# Reading an antibody interface, swap by swap

The starting design is an antibody Fv set against two loops of its target, a sea urchin (Euechinoidea) protein with a lipocalin/cytosolic fatty-acid binding domain.

Target sequence: MVSVDLSGSWKLVSSENLDKFLKACGVGLVHRTMACKVNPTVDIKQDGGGTFEIATRTPLNKQEMRFKVDEVFKGNIPWEKSDREMKASWEDEKLVIRMMDDVDGSEPVFARYIDGEQLVLAQSKKGVESKRYFQRITQTKERNQ

Starting design: VH: QVQLLESGAELARPGASVKLSCKASGYTFTDQFAQWVRQRPGQGLEWIGAIREDNGATRYSQKFKGKATLTADTSSSTASMQLSSLASEDSAVYYCARKKPPLEYWGQGTSVTVSS VL: DIQMTQSPSSLSASLGGKVTITCKANQDIDDDLAWYQHKPGKGPRLLIYYASKLLSGISSRFSGSGSGRDYSFSISNLEPEDAATYYCLQHKTPPRTFGGGTKLEIK

The two are predicted to dock like this:
Amino acid sequence: MVSVDLSGSWKLVSSENLDKFLKACGVGLVHRTMACKVNPTVDIKQDGGGTFEIATRTPLNKQEMRFKVDEVFKGNIPWEKSDREMKASWEDEKLVIRMMDDVDGSEPVFARYIDGEQLVLAQSKKGVESKRYFQRITQTKERNQ
Amino acid sequence: QVQLLESGAELARPGASVKLSCKASGYTFTDQFAQWVRQRPGQGLEWIGAIREDNGATRYSQKFKGKATLTADTSSSTASMQLSSLASEDSAVYYCARKKPPLEYWGQGTSVTVSS
Amino acid sequence: DIQMTQSPSSLSASLGGKVTITCKANQDIDDDLAWYQHKPGKGPRLLIYYASKLLSGISSRFSGSGSGRDYSFSISNLEPEDAATYYCLQHKTPPRTFGGGTKLEIK
């Protein structure tokens, strides 16, 4: 079994097709416009037992997901008011989160993986796909202060 | 290359059952859904239903409830459809399809012929 | 269930010409519409999804448009290999439903 390390602090640097993806998810124009202008920071904690904590921060809110791979959990999709039952699994070195009530592939799917130096969030619904690219944040203590 | 390999043609008597299979091969998929469609001679396409491989959840068109039973085996990447109580109206070509809506990958179809 | 009315049921056209096929839903489907080409002995081939998005690798001679309940599909610069039956498919709400199909013949 191959495990990929997604842990770290990550800052959004670019997105592809986010507006069209959010439209396919039923998100209104105002909220789509706001979402496309913010650059979230994502903190991922990952242990060797498959337990994840993913915290996404924007100027407006903070959302957290905590789960163990292959176990059903309650998570929140940012533009939805109610929690959904979800499950995360490893699929070809990608951490993939799927909706438990999805029977025919119509529900959103979220995949996180490393591509070179970047964390990629690939998300799709009904054939409309978006990718968001994140760069690792390096915090350096000032040595000469 | 993704390929969907469907099982071979079936010839059956009225009242019998047949089980059709669809095996996915190629690059590993990120989705886990298989869907089935049929085409009767001289007719258009009809959606039968869908199955989610990891938990066996199914959804059927009302017309096919009781006629079709979908199953899946994730270890072999194979989806199956059993057609029961066959009648001449069930003679058709049956397709499997994958990769979430809009259904990008399709098998070449399995012919089922029901003759008296 | 959502009903799709596809027209015409058949048509003939000349090489190099243009054809347009329509699908009408009995309720709004919010662009959740795909177009397929189907030839005997083969599985359907996806051409257009989300009403107007061309699948990668498909010729730009194929196009789709429309919204709400009314959708159109066009083929320009017709080639001999375009002879096929074309179907729309709505995937807004299960059960997924196809239009009745349009058989295209090339003279």
């Amino acid at each position: 079994m191959v495990s990929v390390d997604l842990s770290g602090s990550w800052k959004l640097v670019s997105s592809e097709n986010l507006d069209k993806f959010l439209k396919a998810c039923g998100v209104g124009l105002v909220h789509r416009t706001m979402a496309c202008k913010v650059n979230p920071t994502v903190d991922i904690k990952q242990d060797g037992g498959g337990t994840f904590e993913i915290a996404t921060r924007t100027p407006l809110n903070k959302q957290e997901m905590r789960f163990k791979v292959d176990e059903v959990f309650k998570g929140n999709i940012p533009w939805e008011k109610s929690d959904r039952e979800m499950k995360a699994s490893w699929e070809d070195e990608k951490l993939v989160i799927r909706m438990m009530d999805d029977v025919d592939g119509s529900e959103p799917v979220f995949a996180r993986y490393i591509d070179g130096e970047q964390l990629v969030l690939a998300q799709s619904k009904k054939g409309v796909e978006s990718k968001r690219y994140f760069q690792r944040i390096t915090q350096t203590k000032e040595r000469n202060q | 290359q993704v390929q969907l390999l469907e099982s071979g043609a079936e010839l059956a008597r009225p009242g019998a059952s047949v089980k059709l299979s669809c095996k996915a091969s190629g690059y590993t998929f990120t989705d886990q859904f298989a869907q089935w469609v049929r085409q009767r001679p001289g007719q258009g396409l009809e959606w039968i239903g869908a199955i989610r491989e990891d938990n066996g959840a199914t959804r059927y068109s009302q017309k096919f409830k009781g006629k079709a039973t979908l199953t899946a085996d994730t270890s072999s990447s194979t989806a199956s459809m059993q057609l029961s109580s066959l009648a001449s109206e069930d003679s058709a070509v049956y397709y499997c399809a994958r990769k979430k809506p809009p259904l990008e990958y399709w098998g070449q179809g399995t012919s089922v012929t029901v003759s008296s | 269930d959502i009903q799709m009315t596809q027209s015409p049921s058949s048509l003939s056209a000349s090489l190099g010409g243009k054809v347009t096929i329509t699908c009408k839903a009995n309720q709004d489907i919010d662009d959740d519409l795909a177009w397929y080409q189907h030839k005997p002995g083969k599985g359907p081939r996806l051409l257009i999804y989300y009403a107007s998005k061309l699948l990668s690798g498909i010729s730009s001679r194929f196009s789709g448009s429309g919204s709400g309940r009314d959708y159109s599909f066009s083929i320009s610069n017709l080639e001999p290999e375009d002879a096929a039956t074309y179907y729309c498919l709505q995937h807004k709400t299960p059960p997924r439903t196809f239009g009745g199909g349009t058989k295209l013949e090339i003279k």

All structures and outcomes here come from computation, and none from experiment. Binder residues carry H: for the heavy chain or L: for the light chain, and target residues have no prefix. Numbering runs sequentially along each chain instead of following an antibody scheme.

The target loop from D102 to S106 lies against H:F33, H:A50 and H:P101. H:R52 hydrogen-bonds to the target's backbone, while H:R59 and L:R96 form salt bridges with D104. At the other loop, L:D32 pairs with K126 and L:Y49 rests against G127. Nearby, L:Y50 covers V128 and the helix residue A24.

Each candidate is built from, and compared with, the working design: the best one so far.

## 1. What does H:T30S do?

H:T30, in CDR-H1, hydrogen-bonds to R98 through its own backbone. Serine keeps the hydroxyl and drops a methyl group.

Result: Predicted binding is about the same, and the working design stays. The backbone bond survives and the serine adds a side-chain bond to R98, while H:R52 loses its bond to the M100 backbone. The gain and loss may cancel.

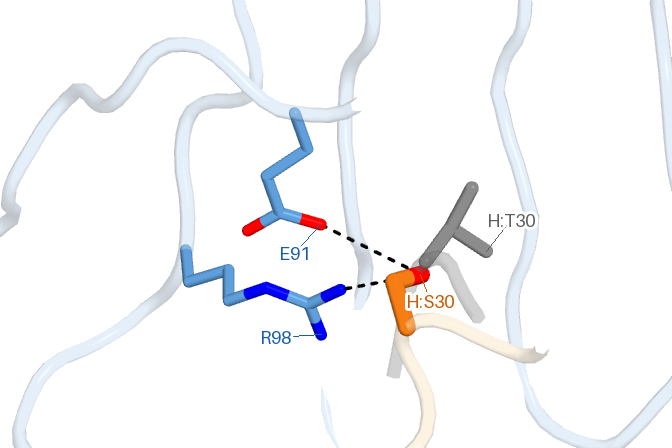
H:T30S is shown near E91 and R98, with the old side chain in gray, the new one in orange and target residues in blue. These views use one predicted model apiece and draw its polar contacts as dashes; the text counts only contacts that most of the models share.

## 2. How does H:I51F fare?

H:I51, in CDR-H2, only grazes V103. Phenylalanine is also hydrophobic, but larger and flatter.

Result: This is a poorer predicted binder, and the swap is dropped. The complex cannot be placed reliably, so the cause is uncertain. The ring may crowd the structure that positions its neighbours, H:A50 and H:R52.

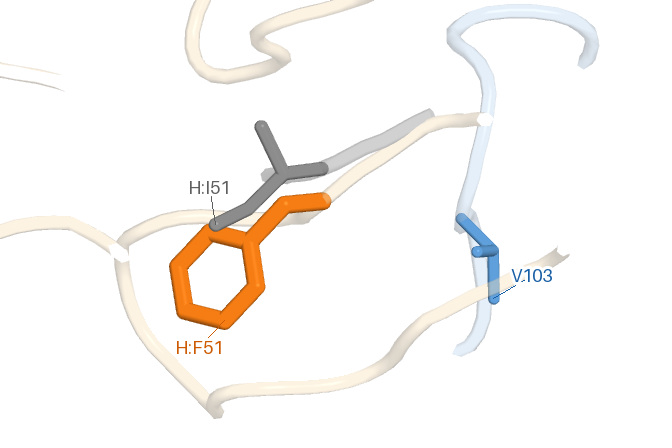
H:I51F is shown with the target's V103.

## 3. What happens with H:F33I and H:T58A?

The ring of H:F33, in CDR-H1, lies along D102, V103, D104 and G105. H:T58, in CDR-H2, just brushes V103.

Result: The predicted effect is negative, and neither swap is kept. No dependable binding position emerges. Losing the broad aromatic surface is a plausible cause, but the two swaps cannot be judged separately.

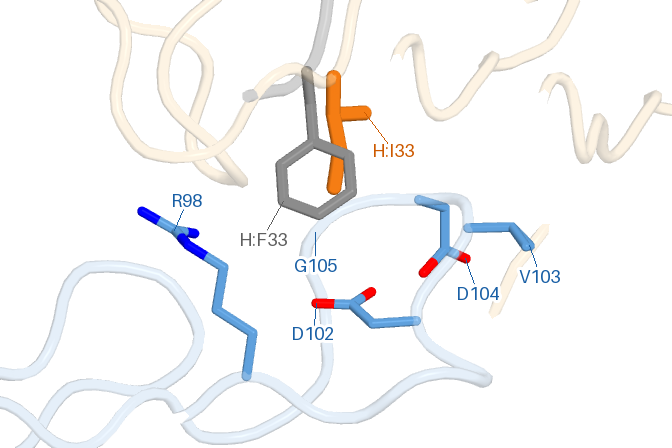
H:F33I is shown with R98, D102, V103, D104 and G105.

## 4. What about H:F33L with H:P101L?

Leucine replaces the ring that lines D102 to G105. Another replaces H:P101 in CDR-H3, which touches G105 and S106 and shares a backbone-to-backbone hydrogen bond with G127.

Result: Predicted binding is weaker, with the arrangement of the complex unresolved, and both swaps are discarded. Both candidates lacking H:F33 do worse, which hints that the ring matters. Removing a proline could also loosen CDR-H3, so neither swap can take the blame alone.

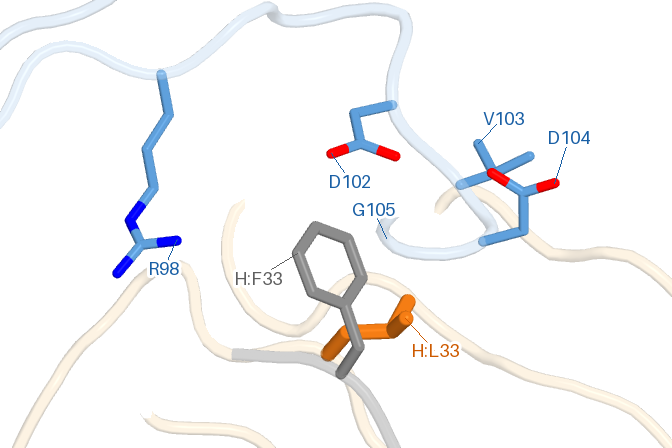
H:F33L is shown with R98, D102, V103, D104 and G105.

## 5. What does H:A34M change?

H:A34, in CDR-H1, has no lasting contact with the target. Methionine is much longer and more flexible.

Result: The candidate is a poorer predicted binder and is set aside. Its placement is uncertain, and contacts offer no explanation. Extra bulk here might disturb the adjacent H:F33 and H:Q35, which both touch the target.

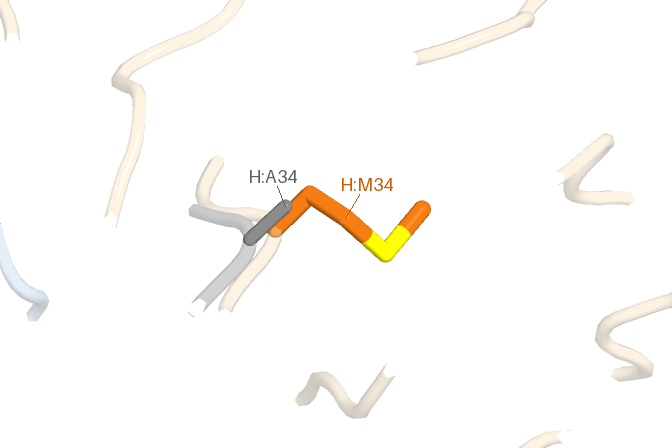
H:A34M is shown with no target residue close enough to draw.

## 6. How do L:D32Q and L:P94Y fare together?

L:D32, in CDR-L1, sits against K126 and forms a salt bridge with it. L:P94, in CDR-L3, is only just within reach of D104.

Result: Predicted binding is far weaker, and the starting design remains the working design. The complex has no trustworthy geometry. Neutral glutamine cannot supply the salt bridge, and a bulky tyrosine in place of proline may reshape CDR-L3. Either or both could be responsible.

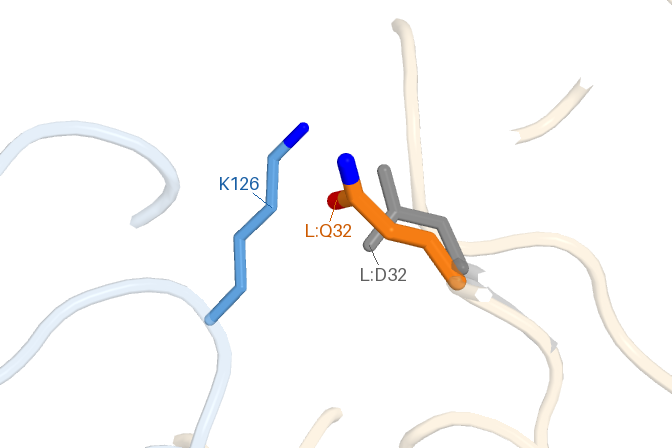
L:D32Q is shown beside K126, with the variant laid onto the earlier design's pose.

## 7. What does L:H91Y do?

L:H91, in CDR-L3, makes only glancing contact with K126. Tyrosine offers a larger ring tipped with a hydroxyl.

Result: This is a far better predicted binder, and it becomes the working design. L:Y91 lies against K126 and hydrogen-bonds to it through the tyrosine's backbone. Elsewhere, H:R52 loses its bond to the M100 backbone and L:R96 its bond to the D104 backbone. A closer fit around the lysine probably helps, and the hydroxyl may contribute too.

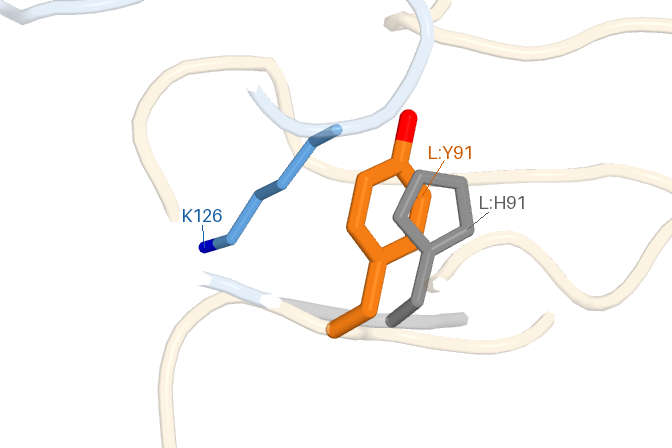
L:H91Y is shown beside the target's K126.

## 8. What is the effect of L:K53N?

L:K53, in CDR-L2, has no steady contact in the working design. In the starting design it sits near K20, another positive charge, on a target helix.

Result: Predicted binding is stronger, so the swap joins L:H91Y in the working design. L:N53 hydrogen-bonds to K20. The likely reason is that a neutral amide can accept a bond from the target's lysine, whereas another lysine tends to repel it.

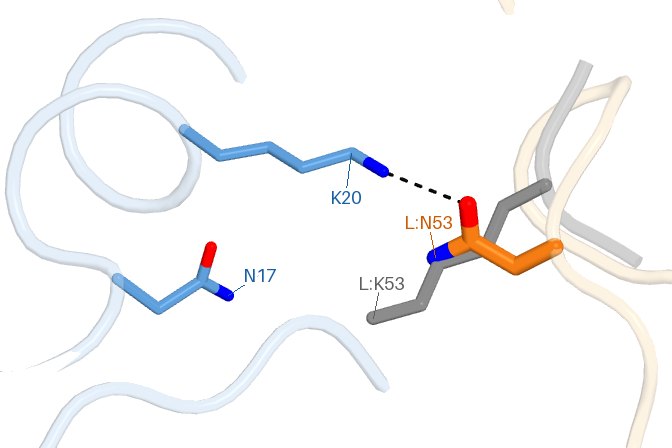
L:K53N is shown with the target's N17 and K20.

## 9. What happens with L:R96Y?

L:R96, in CDR-L3, forms a salt bridge with D104 and a hydrogen bond with S106. Tyrosine is uncharged but can still donate a hydrogen bond.

Result: The predicted effect is neutral, and the working design keeps its arginine. L:Y96 presses against D104 and hydrogen-bonds to it, while H:R52 gains contact with V103. These interactions seem to make up for those lost.

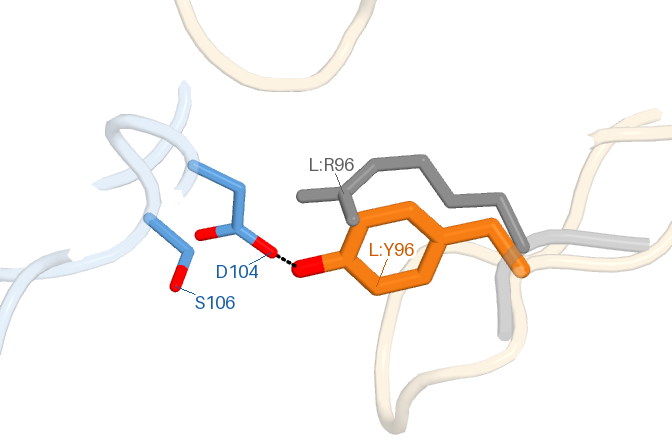
L:R96Y is shown with D104 and S106.

## 10. How does H:L103K fare?

H:L103, in CDR-H3, makes no sustained contact with the target. The swap exchanges a hydrophobic side chain for a positive one.

Result: The predicted effect is strongly negative, and the candidate is dropped. The lysine does not engage the target either, but other contacts shift. H:K99 takes over from H:Q35 in bonding to the D104 backbone, H:A57 leaves V103, and H:K100 loses its hydrogen bond to S124. The effect looks indirect, perhaps arising from an added charge in an already positive part of the binder.

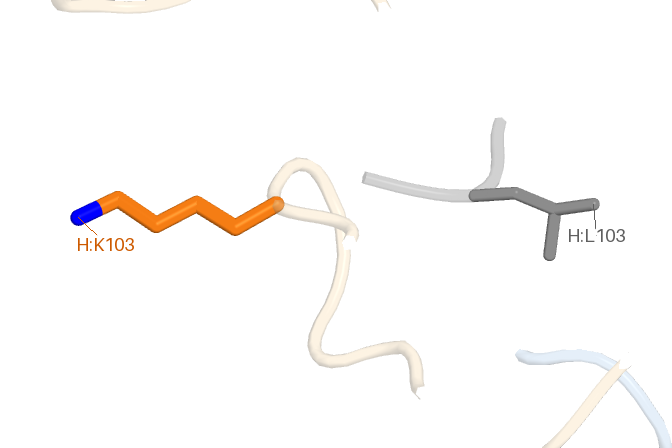
H:L103K is shown with the old binder laid onto the new pose and no target residue close enough to draw.

## 11. What do H:L103K and L:R96Y do together?

This candidate combines the previous two swaps. H:L103 has no steady target contact, while L:R96 holds D104 by a salt bridge and S106 by a hydrogen bond.

Result: The pair makes a better predicted binder, and both swaps enter the working design. L:Y96 again touches and hydrogen-bonds to D104, and H:K103 still stays clear of the target. H:D31 now lies against R98 in a salt bridge, although it also approaches the like-charged E91. The H:Q35, H:A57 and H:K100 contacts are lost as in candidate 10.

Neither swap helps alone, so the gain belongs to the combination. Perhaps removing the arginine lets the binder accommodate the lysine's charge.

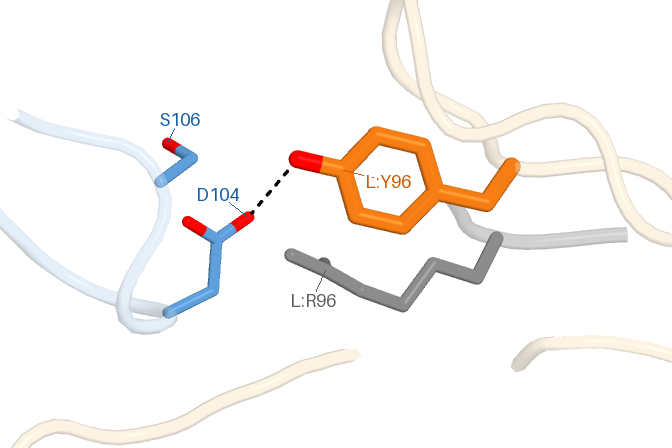
L:R96Y, one of the two swaps, is shown with D104 and S106.

## 12. What does H:T58I change?

H:T58 sits at the fringe of the interface, just reaching V103. Isoleucine keeps the branched shape but has no hydroxyl.

Result: Predicted binding is essentially unchanged, and the swap is not kept. The isoleucine also only skims V103, and H:R52 loses a backbone-to-backbone bond with that residue. The added hydrophobic surface seems to find little to cover.

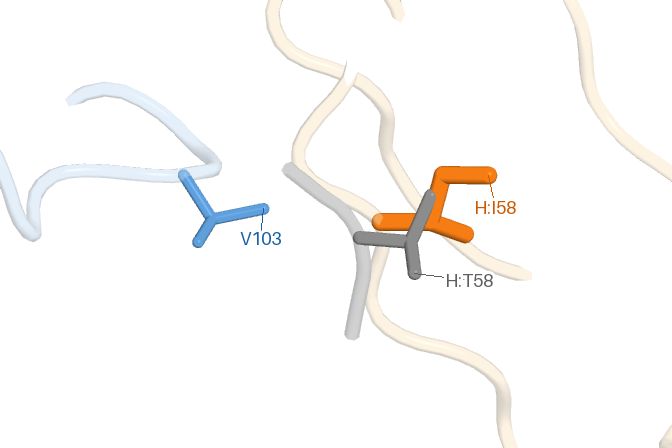
H:T58I is shown with the target's V103.

## 13. What is the effect of H:P102Q?

H:P102, in CDR-H3, rests against G127. Glutamine is polar and leaves the backbone freer to move.

Result: This is a poorer predicted binder, so the proline stays. H:Q102 hydrogen-bonds to the G127 backbone, H:Q35 regains its bond to the D104 backbone, and the backbone of L:K92 bonds to K126. However, H:K99 lets go of D104 and H:P101 leaves G105. Proline's rigidity and close fit may be worth more than the new bonds.

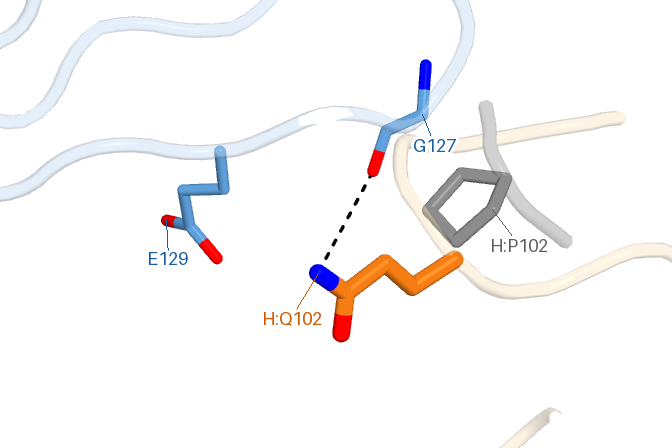
H:P102Q is shown with G127 and E129.

## 14. How does L:Y91F fare?

L:Y91 lies against K126 and bonds to it through its own backbone. Phenylalanine removes only the hydroxyl.

Result: Predicted binding is far weaker, and the tyrosine is retained. L:F91 keeps the same interactions with K126, and L:D32 even gains contact there, so the target contacts do not explain the drop. The comparison points to the hydroxyl, which may help organize the binder or nearby water. Histidine's shorter polar ring apparently cannot do the same job.

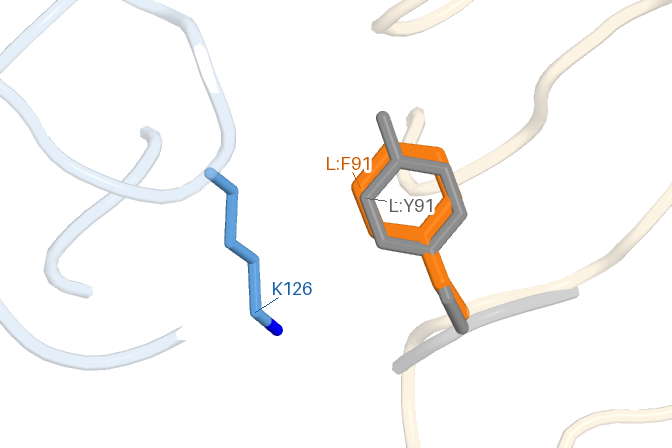
L:Y91F is shown beside the target's K126.

## 15. What happens with H:T30N?

In the working design, H:T30 makes only slight contact with E91. Asparagine is another small polar residue.

Result: The predicted effect is negligible, and the working design is unchanged. H:N30 likewise just grazes E91. Together with the earlier serine, this suggests that the position tolerates small polar side chains.

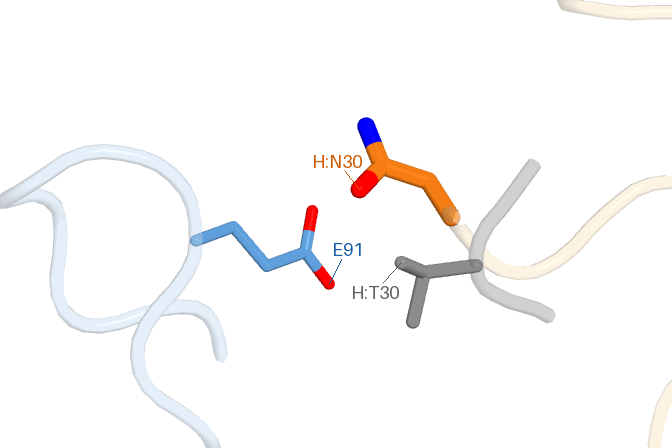
H:T30N is shown near the target's E91.

## 16. What does L:Y49L do?

L:Y49, a framework residue beside CDR-L2, rests against G127. Leucine is smaller and has neither ring nor hydroxyl.

Result: Predicted binding is weaker, and the swap is discarded. Leucine still touches G127, and L:N53 and L:Y91 gain hydrogen bonds to the backbones of G127 and K126, respectively. But H:P102 loses contact with G127. Glycine leaves its backbone exposed, and a flat ring probably covers that surface better.

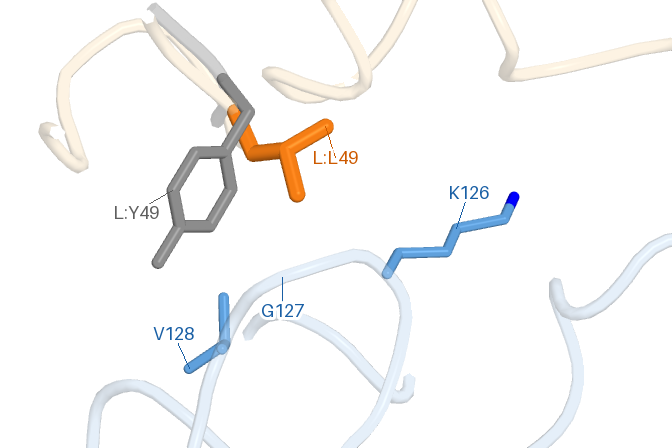
L:Y49L is shown with K126, G127 and V128.

## The final design

The best design overall is candidate 11, carrying L:H91Y, L:K53N, L:R96Y and H:L103K. It is a far better predicted binder than the start, with a confidently modelled interface.

Final design: VH: QVQLLESGAELARPGASVKLSCKASGYTFTDQFAQWVRQRPGQGLEWIGAIREDNGATRYSQKFKGKATLTADTSSSTASMQLSSLASEDSAVYYCARKKPPKEYWGQGTSVTVSS VL: DIQMTQSPSSLSASLGGKVTITCKANQDIDDDLAWYQHKPGKGPRLLIYYASNLLSGISSRFSGSGSGRDYSFSISNLEPEDAATYYCLQYKTPPYTFGGGTKLEIK

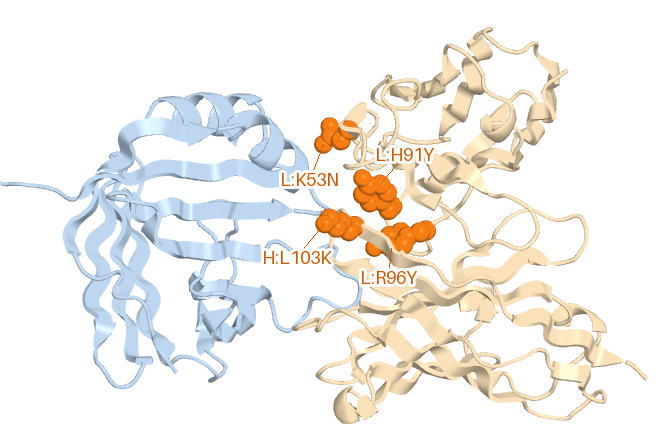
The final complex is shown with the target in pale blue, the binder in pale orange and the side chains that differ from the start as orange spheres.

## What this target wants

Around K126 and G127, the predictions favor close-fitting rings. The clearest preference is tyrosine at L:91, where histidine and phenylalanine both fall far short. L:Y49 and H:P102 cover G127, and L:D32 supplies an acid for K126, though that acid is never tested alone. By the helix, L:Y50 covers K20, A24 and V128, and neutral asparagine at L:53 is favored over lysine.

Along D102 to G105, the modelled interface relies on the ring of H:F33, the small H:A50 and H:P101, and polar partners for the loop. H:R52 and H:K99 bond to its backbone, while H:R59 and L:Y96 meet the D104 side chain. On the adjacent strand, the acidic H:D31 pairs with R98. Lysine at H:103 is favored only alongside L:R96Y.

The predictions argue against added bulk at H:34 and H:51, and against trading the rings at H:102 and L:49 for flexible side chains, even when new hydrogen bonds appear. H:30 tolerates serine or asparagine and H:58 tolerates isoleucine, with no predicted gain.